# Mutating a nanobody against a bacterial YlxP-like protein

Our target is a bacterial YlxP-like protein: MVVALLTVEILVPGSASLKEKRGVVKRIKDRSRNKFNISVAEVDFQDKWQRAKLAFALVGSDHKNAETTMQKLFQMLDSDYGFEIVNFNFEFL

Our starting nanobody, numbered sequentially along the chain, is: QLQLVESGGGLVQAGGSMRLSCAASRNVDIAVFGWHRQAPGKQRELVAKINDVGTDYADSVKGRFTISRDNTKNTVYLQMNSLKVEDTAVYYCAAVTLSEQKRYWGQGTQVTVSS

Modelled complex:
């Protein structure tokens, strides 16, 4: 049994309000859950207009499959025009 | 440790073309390859990046530069056409791996565009 955790810090440079940032975060969470079998939450900077930290978790039976899933998730996030990834961490728990 | 080795830089006249190459030293899954550049007195900036979803380019190079990769050689390329003096910089290869939780940088290759 493996538990994989990906944390990602993003900047949303076009956001001019907390409402706009939350809209971007909601879109990320919805797309991620729709495409991948993962749990996702905003875990820091909830009060910042242009900054968010997101955590993504999955449970699997195999390190390789879990890592492959998180890599595809990371690539989807990295290709998004609405925000920039400025930091990340990946670990098995 | 993953090592990135750039090649292909040098001197070129404005309007000319040049191709940069970057090879990774180990067969490890690279989530994102990128090219960055740093001109004298400026901060390092992203030029282009590629992953399995697609490519992205800085506005200043769109239509002139093309990033590509060869997964069998674990190598990324930057084709630079219609070069301008403003493209003069040290070009750095970058690679992101989740398995090692790190972004790796090459040592850089100088590109000099003369008028």
């Amino acid at each position: 049994m493996v538990v994989a955790l990906l944390t990602v810090e993003i900047l949303v440079p076009g956001s001019a309000s907390l409402k706009e940032k939350r809209g971007v975060v909601k879109r990320i969470k919805d797309r991620s859950r729709n495409k991948f079998n993962i749990s996702v939450a905003e875990v820091d900077f909830q009060d910042k207009w242009q900054r968010a930290k997101l955590a993504f978790a999955l449970v699997g039976s195999d390190h390789k499959n879990a890592e492959t899933t998180m890599q595809k998730l990371f690539q989807m996030l990295d290709s998004d025009y609405g925000f920039e990834i400025v930091n990340f961490n990946f670990e098995f728990l | 440790q993953l090592q990135l080795v750039e090649s292909g830089g040098g001197l070129v006249q404005a309007g000319g073309s040049m191709r940069l190459s970057c090879a990774a030293s180990r067969n490890v899954d690279i989530a994102v390859f990128g090219w960055h550049r740093q001109a004298p007195g400026k901060q390092r900036e992203l030029v282009a990046k590629i992953n399995d979803v697609g490519t992205d380019y800085a506005d200043s190079v769109k239509g002139r530069f093309t990033i590509s990769r060869d997964n069998t050689k674990n190598t990324v390329y930057l084709q630079m056409n219609s070069l301008k003096v403003e493209d003069t910089a040290v070009y750095y290869c970058a690679a992101v791996t989740l398995s090692e939780q790190k972004r790796y940088w090459g040592q850089g290759t100088q590109v000099t565009v003369s008028s």

Every structure and binding effect here is a computational prediction, and none comes from experimental measurement.

## Round 1: D29E and D52P

We begin with two mutations. Binder Asp29, in CDR1, only grazes target Gln71, while binder Asp52, in CDR2, lies against target Gln75 and hydrogen bonds to it.

Computed binding goes down sharply, so the starting design remains our parent sequence. The variant has no reliable pose. Proline could remove the hydrogen bond and strain the loop, but we cannot separate its effect from the glutamate's.

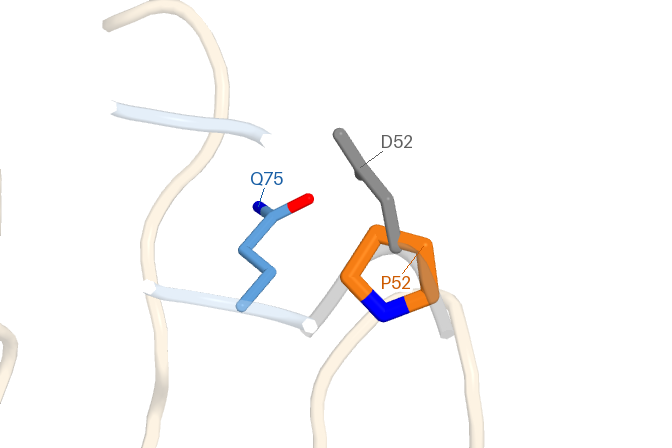
Here we see D52P beside target Gln75, with the old side chain in gray, the new one in orange and the target in blue. Dashes in these pictures mark polar contacts in a single prediction; some don't hold up in repeat predictions, and the text doesn't count them.

## Round 2: T97L

In CDR3, binder Thr97 makes only marginal contact with target Phe88.

With leucine there, the nanobody is predicted to bind more weakly, and we keep threonine. No dependable pose emerges, so contacts cannot explain the loss. Perhaps the loop prefers a compact side chain that branches close to the backbone.

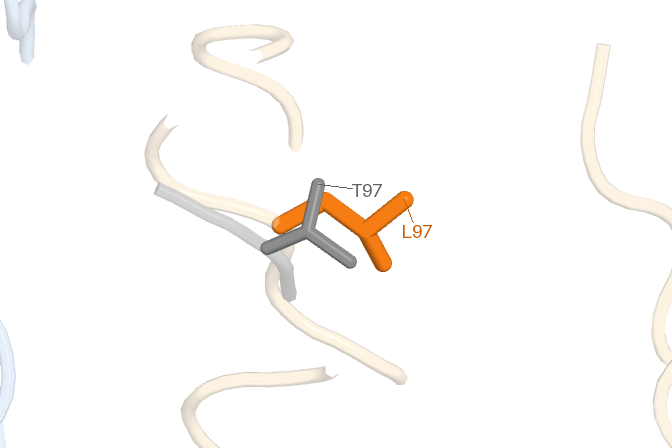
This is T97L, with no target residue near enough to be drawn.

## Round 3: I30V

Binder Ile30, in CDR1, brushes target Gln71 and Gln75. Valine shortens it by one carbon.

Predicted affinity is essentially unchanged, and the parent sequence stays. Valine brushes the same two glutamines, suggesting that the extra carbon contributes little.

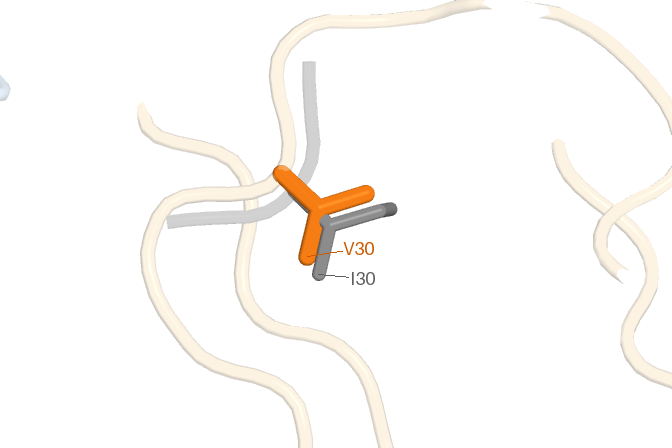
I30V appears alone, as no target residue lies close enough to draw.

## Round 4: K49H and D56M

Both mutations sit in CDR2. Binder Lys49 forms a salt bridge with target Asp78 and a hydrogen bond to its backbone. Binder Asp56 scarcely reaches target Tyr81.

The pair is predicted to weaken binding, and we set it aside. The variant cannot be placed with confidence. Histidine, shorter and mostly uncharged, would plausibly lose the salt bridge, although methionine may also contribute.

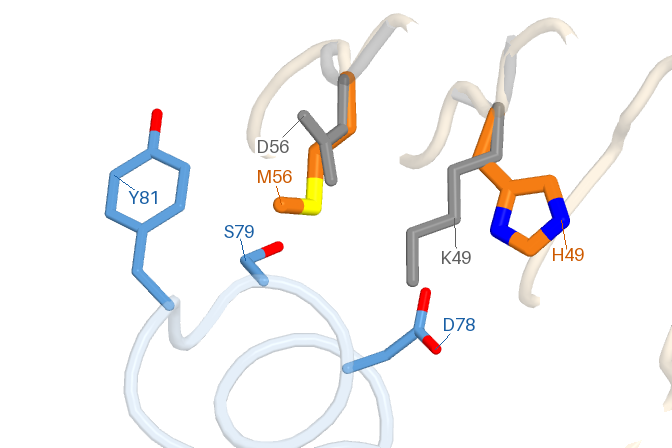
K49H and D56M are laid onto the parent's pose, near target Asp78, Ser79 and Tyr81.

## Round 5: Q101N

Binder Gln101, in CDR3, rests on Phe90 in a target strand and hydrogen bonds to its backbone. Asparagine offers the same amide on a shorter arm.

Predicted affinity is much higher, and this becomes the parent sequence. Asn101 keeps both interactions with target Phe90 and adds packing and a hydrogen bond with target Asn89. Elsewhere, binder Asp29 gains a salt bridge to target Lys64, and binder Leu98 loses contact with target Met70. The shorter side chain probably places its amide where it can engage both strand residues.

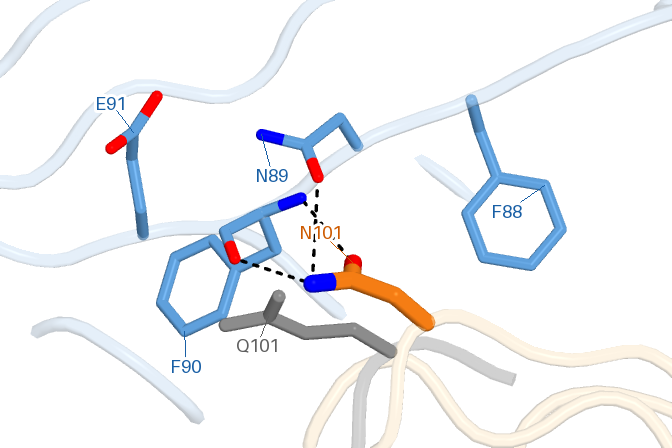
Q101N is shown against target Phe88, Asn89, Phe90 and Glu91.

## Round 6: D56N

We return to binder Asp56, on the fringe of target Tyr81, and swap its carboxylate for an amide.

Computed binding goes up, and we carry the mutation forward. Asn56 packs against target Tyr81 and hydrogen bonds to the backbone of target Ser79, while binder Asp29 loses its salt bridge to target Lys64. A likely explanation is that asparagine can donate a hydrogen bond, and is easier to bury than a charged group.

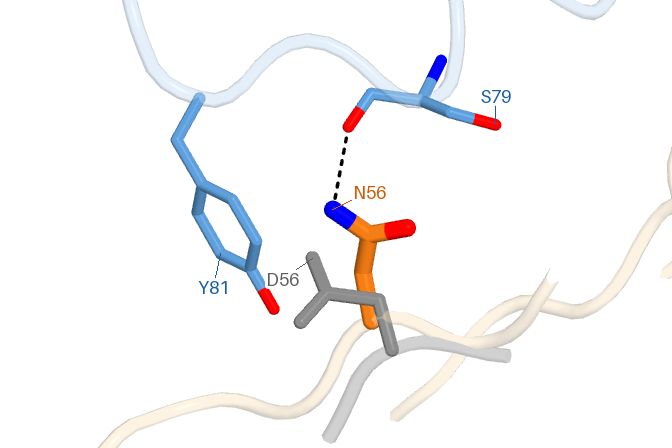
We see D56N alongside target Ser79 and Tyr81.

## Round 7: K102S

Binder Lys102, in CDR3, has only glancing contact with target Phe88. Serine removes its charge and most of its length.

Computed binding holds about level, so we retain lysine. Serine is similarly peripheral to target Phe88, and the interface seems to ask little of this side chain.

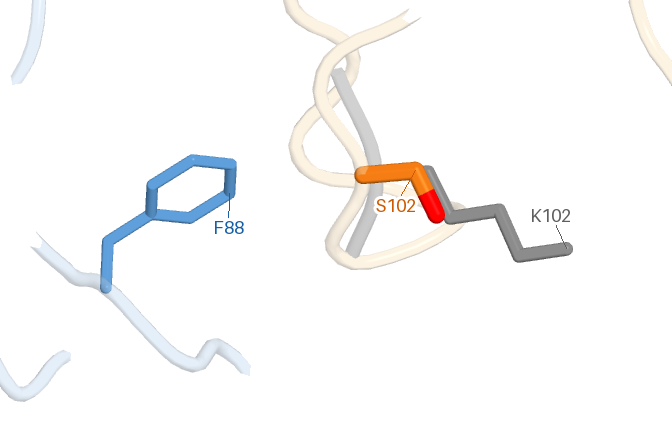
This view shows K102S with target Phe88.

## Round 8: T97V and S99T

Now we change two CDR3 residues. In the current parent sequence, binder Thr97 just reaches target Phe88, and binder Ser99 just reaches target Glu67.

This variant is predicted to bind more tightly, and both mutations join the parent sequence. Thr99 packs against target Glu67, while Val97 makes no consistent target contact. The added methyl at 99 may improve packing. Valine, unlike the earlier leucine, preserves threonine's shape at 97 and may support the loop. We cannot credit either mutation alone.

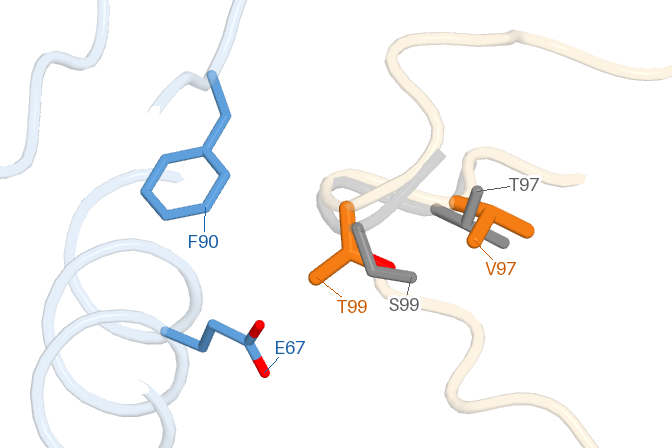
S99T and T97V are drawn with target Glu67 and Phe90.

## Round 9: L98F

Binder Leu98, in CDR3, nestles between the target's helix and strand, touching Gln71, Phe74, Phe88 and Phe90. We try an aromatic ring.

Predicted affinity stays about the same, and leucine remains. Phe98 keeps those partners and also reaches target Leu6 and Met70, but binder Val32 loses its packing against target Phe74. The gains and the loss may cancel, so touching more residues need not help.

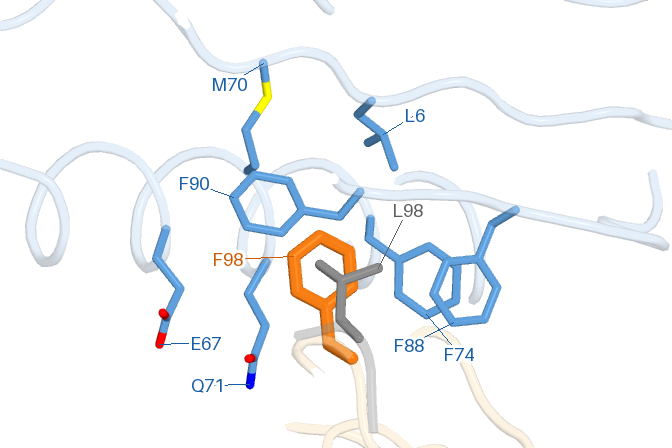
L98F sits among target Leu6, Met70, Gln71, Phe74, Phe88 and Phe90.

## Round 10: D29N

By this point, binder Asp29 hydrogen bonds to target Gln71. We replace it with its neutral counterpart.

There is no appreciable change in computed binding, and we keep aspartate. Asparagine also hydrogen bonds to target Gln71, which suggests that the charge is dispensable here.

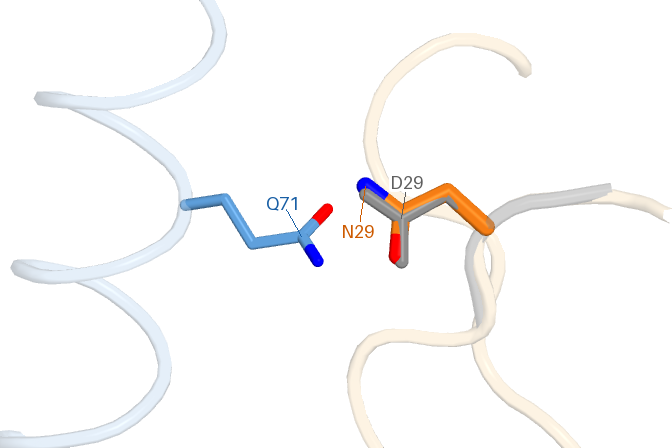
Here is D29N next to target Gln71.

## Round 11: A31Y and K102S

Binder Ala31, in CDR1, lies against target Gln71, and its backbone hydrogen bonds to target Gln75. We make it tyrosine and again put serine in place of binder Lys102, which skims target Phe88.

Predicted affinity is far lower, and neither mutation is kept. Tyr31 retains only a faint contact with target Gln75, and Ser102 stays peripheral. Binder Asp29 loses its bond to target Gln71, although binder Asp52 gains a backbone hydrogen bond to target Gln75 and binder Thr99 meets target Phe90. Because K102S alone was neutral in an earlier parent, tyrosine is the likelier cause, probably being too bulky against the helix.

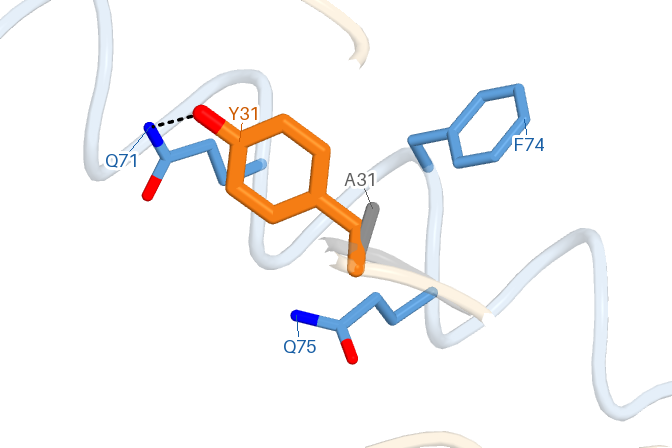
A31Y is shown with target Gln71, Phe74 and Gln75.

## Round 12: V96L

Binder Val96, in CDR3, presses against target Phe74 and Phe88. Leucine is a little larger and also nonpolar.

The variant is predicted to bind about as tightly as the parent sequence, which we keep. Leucine contacts both rings too, so this patch apparently accepts either shape.

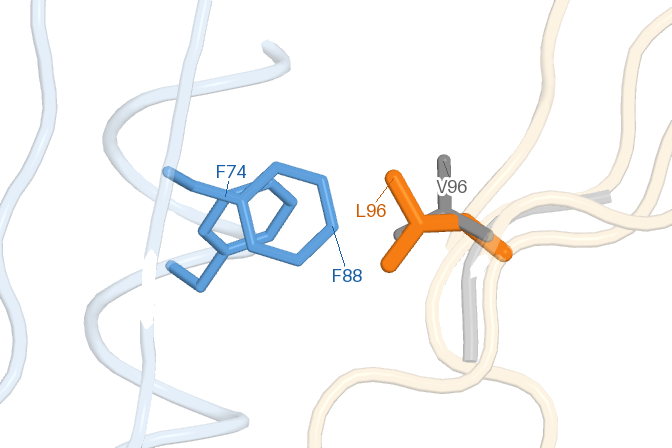
We see V96L facing target Phe74 and Phe88.

## Round 13: R103V

Binder Arg103, in CDR3, only skirts target Ile85 and Phe88. We substitute a small hydrophobic residue.

Computed binding hardly moves, and arginine stays. Valine does pack against target Phe88, but that added contact brings no evident benefit.

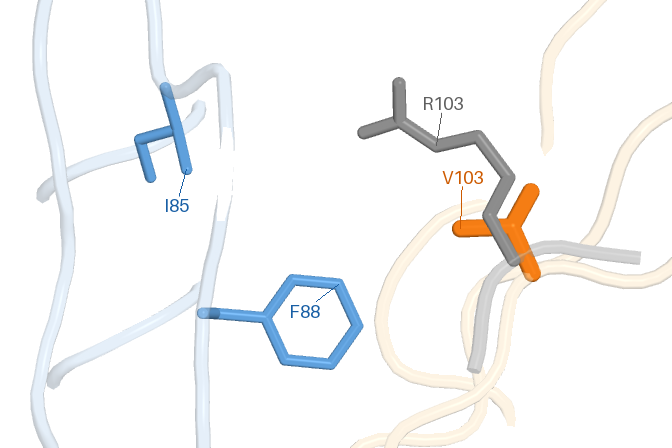
R103V appears beside target Ile85 and Phe88.

## Round 14: V96D

Back at binder Val96, against target Phe74 and Phe88, we introduce a negative charge.

Computed binding goes down, so we keep valine. Asp96 touches target Phe88 but loses Phe74. Farther away, binder Asn56 loses its hydrogen bond and packing with target Ser79, and binder Tyr57 loses a backbone hydrogen bond to target Tyr81. Binder Ala31 and Leu98 gain contacts with target Phe74 and Met70, respectively. Since leucine is tolerated, the likely problem is burying a charge against aromatic rings.

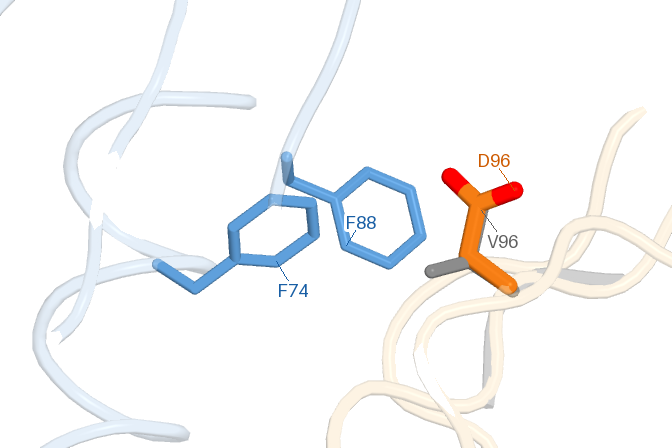
This close-up shows V96D with target Phe74 and Phe88.

## Round 15: A31I

We revisit binder Ala31, with its packing against target Gln71 and backbone bond to target Gln75, this time using isoleucine.

Predicted affinity is roughly unchanged, and alanine stays. Ile31 packs against target Gln71, Phe74 and Gln75 but lacks the backbone bond. Binder Asp29 loses its bond to target Gln71, and binder Asp52 now bonds to target Gln75 through its backbone instead of its side chain. Extra packing seems to offset the lost hydrogen bonds, a trade that tyrosine does not make.

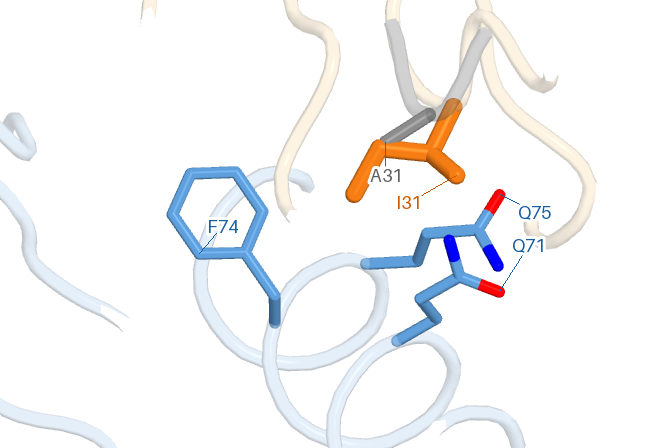
A31I is drawn against target Gln71, Phe74 and Gln75.

## Round 16: N51L and N101Y

Binder Asn51, in CDR2, rests on target Gln75 and hydrogen bonds to its backbone, as well as to target Asp78 and Ser79. Binder Asn101 packs and hydrogen bonds with target Asn89 and Phe90.

Replacing both is predicted to weaken binding greatly, and the parent sequence stands. We have no trustworthy pose to inspect. Leucine's side chain cannot hydrogen bond, and tyrosine is much larger than asparagine, so either or both could be responsible.

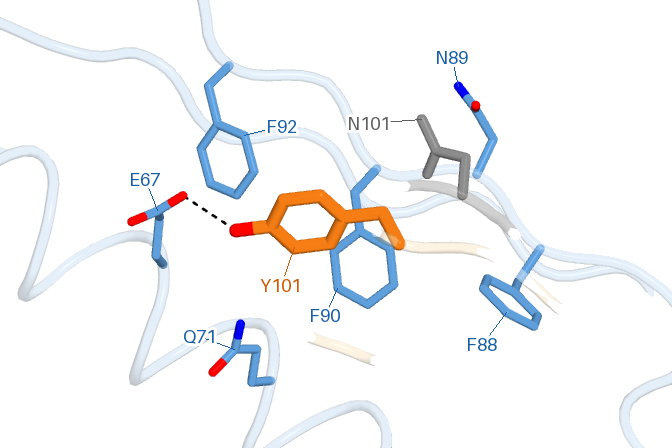
N101Y is shown with nearby target residues, including Phe88, Asn89, Phe90 and Phe92.

## Round 17: N101D

Now we change binder Asn101 alone, keeping its size but placing a charge beside its target partners, Asn89 and Phe90.

The nanobody is predicted to bind more weakly, so asparagine remains. Asp101 keeps both hydrogen bonds and its packing against target Asn89, but no longer packs against target Phe90. Binder Asn56 loses packing with target Ser79 and binder Tyr57 loses its bond to target Tyr81, while binder Leu98 regains target Met70. Taken with the glutamine result, this suggests a preference for a side chain that is both short and neutral.

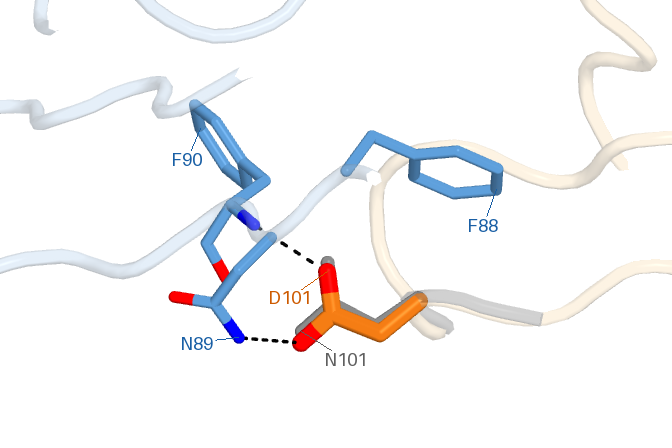
Here N101D lies beside target Phe88, Asn89 and Phe90.

## Round 18: V32I and L98I

Binder Val32, in CDR1, contacts target Phe74 and Asp78. Binder Leu98 contacts target Gln71, Phe74, Phe88 and Phe90. Both become isoleucine.

Computed binding goes down steeply, and we keep neither. Ile32 adds target Gln75, while Ile98 loses target Phe90. Binder Asp29 and Ala31 lose their hold on target Gln71, and Ala31 its bond to target Gln75. New contacts from binder Ile30, Asp52 and Thr99 do not compensate. Added bulk at 32 may shift CDR1, and altered branching at 98 may fit poorly, but neither effect is isolated.

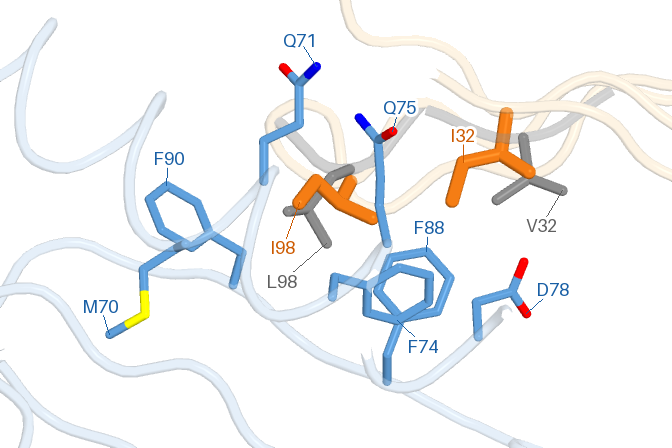
L98I and V32I are shown among target Gln71, Phe74, Gln75, Asp78, Phe88 and Phe90.

## Q101N, D56N, T97V and S99T together

Our best design carries these four mutations and is predicted, with a confidently modelled interface, to bind much more tightly than the start.

Its sequence is: QLQLVESGGGLVQAGGSMRLSCAASRNVDIAVFGWHRQAPGKQRELVAKINDVGTNYADSVKGRFTISRDNTKNTVYLQMNSLKVEDTAVYYCAAVVLTENKRYWGQGTQVTVSS

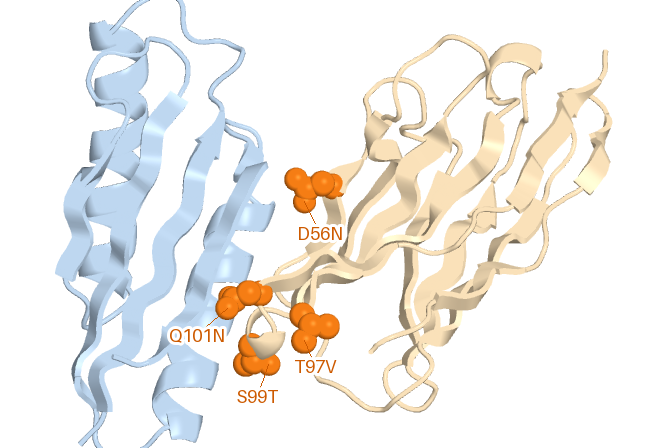
The whole final complex has the target in pale blue, the binder in pale orange and the mutated side chains as orange spheres.

So what does this target want? Against its aromatic patch of Phe74, Phe88 and Phe90, the predictions favor hydrophobic binder residues: Val32, Val96 and Leu98. Leucine at 96 or phenylalanine at 98 is tolerated without gain.

Around that patch, they favor short, neutral amides: binder Asn101 against target Asn89 and Phe90, and binder Asn56 against target Ser79 and Tyr81. They also favor binder Val97 and Thr99 as a pair. Binder Lys49, Asn51 and Asp52 supply polar contacts to the target helix at Gln75, Asp78 and Ser79 and appear worth keeping, although each is tested only in a double mutation. Binder positions 30, 102 and 103 accept the substitutions tried singly, as does 29.

The predictions argue against a negative charge at binder position 96 or 101, leucine at 97, isoleucine at both 32 and 98, and probably a large aromatic ring at 31. Throughout, they favor side chains whose size and polarity match the local surface, and extra contacts alone are not enough.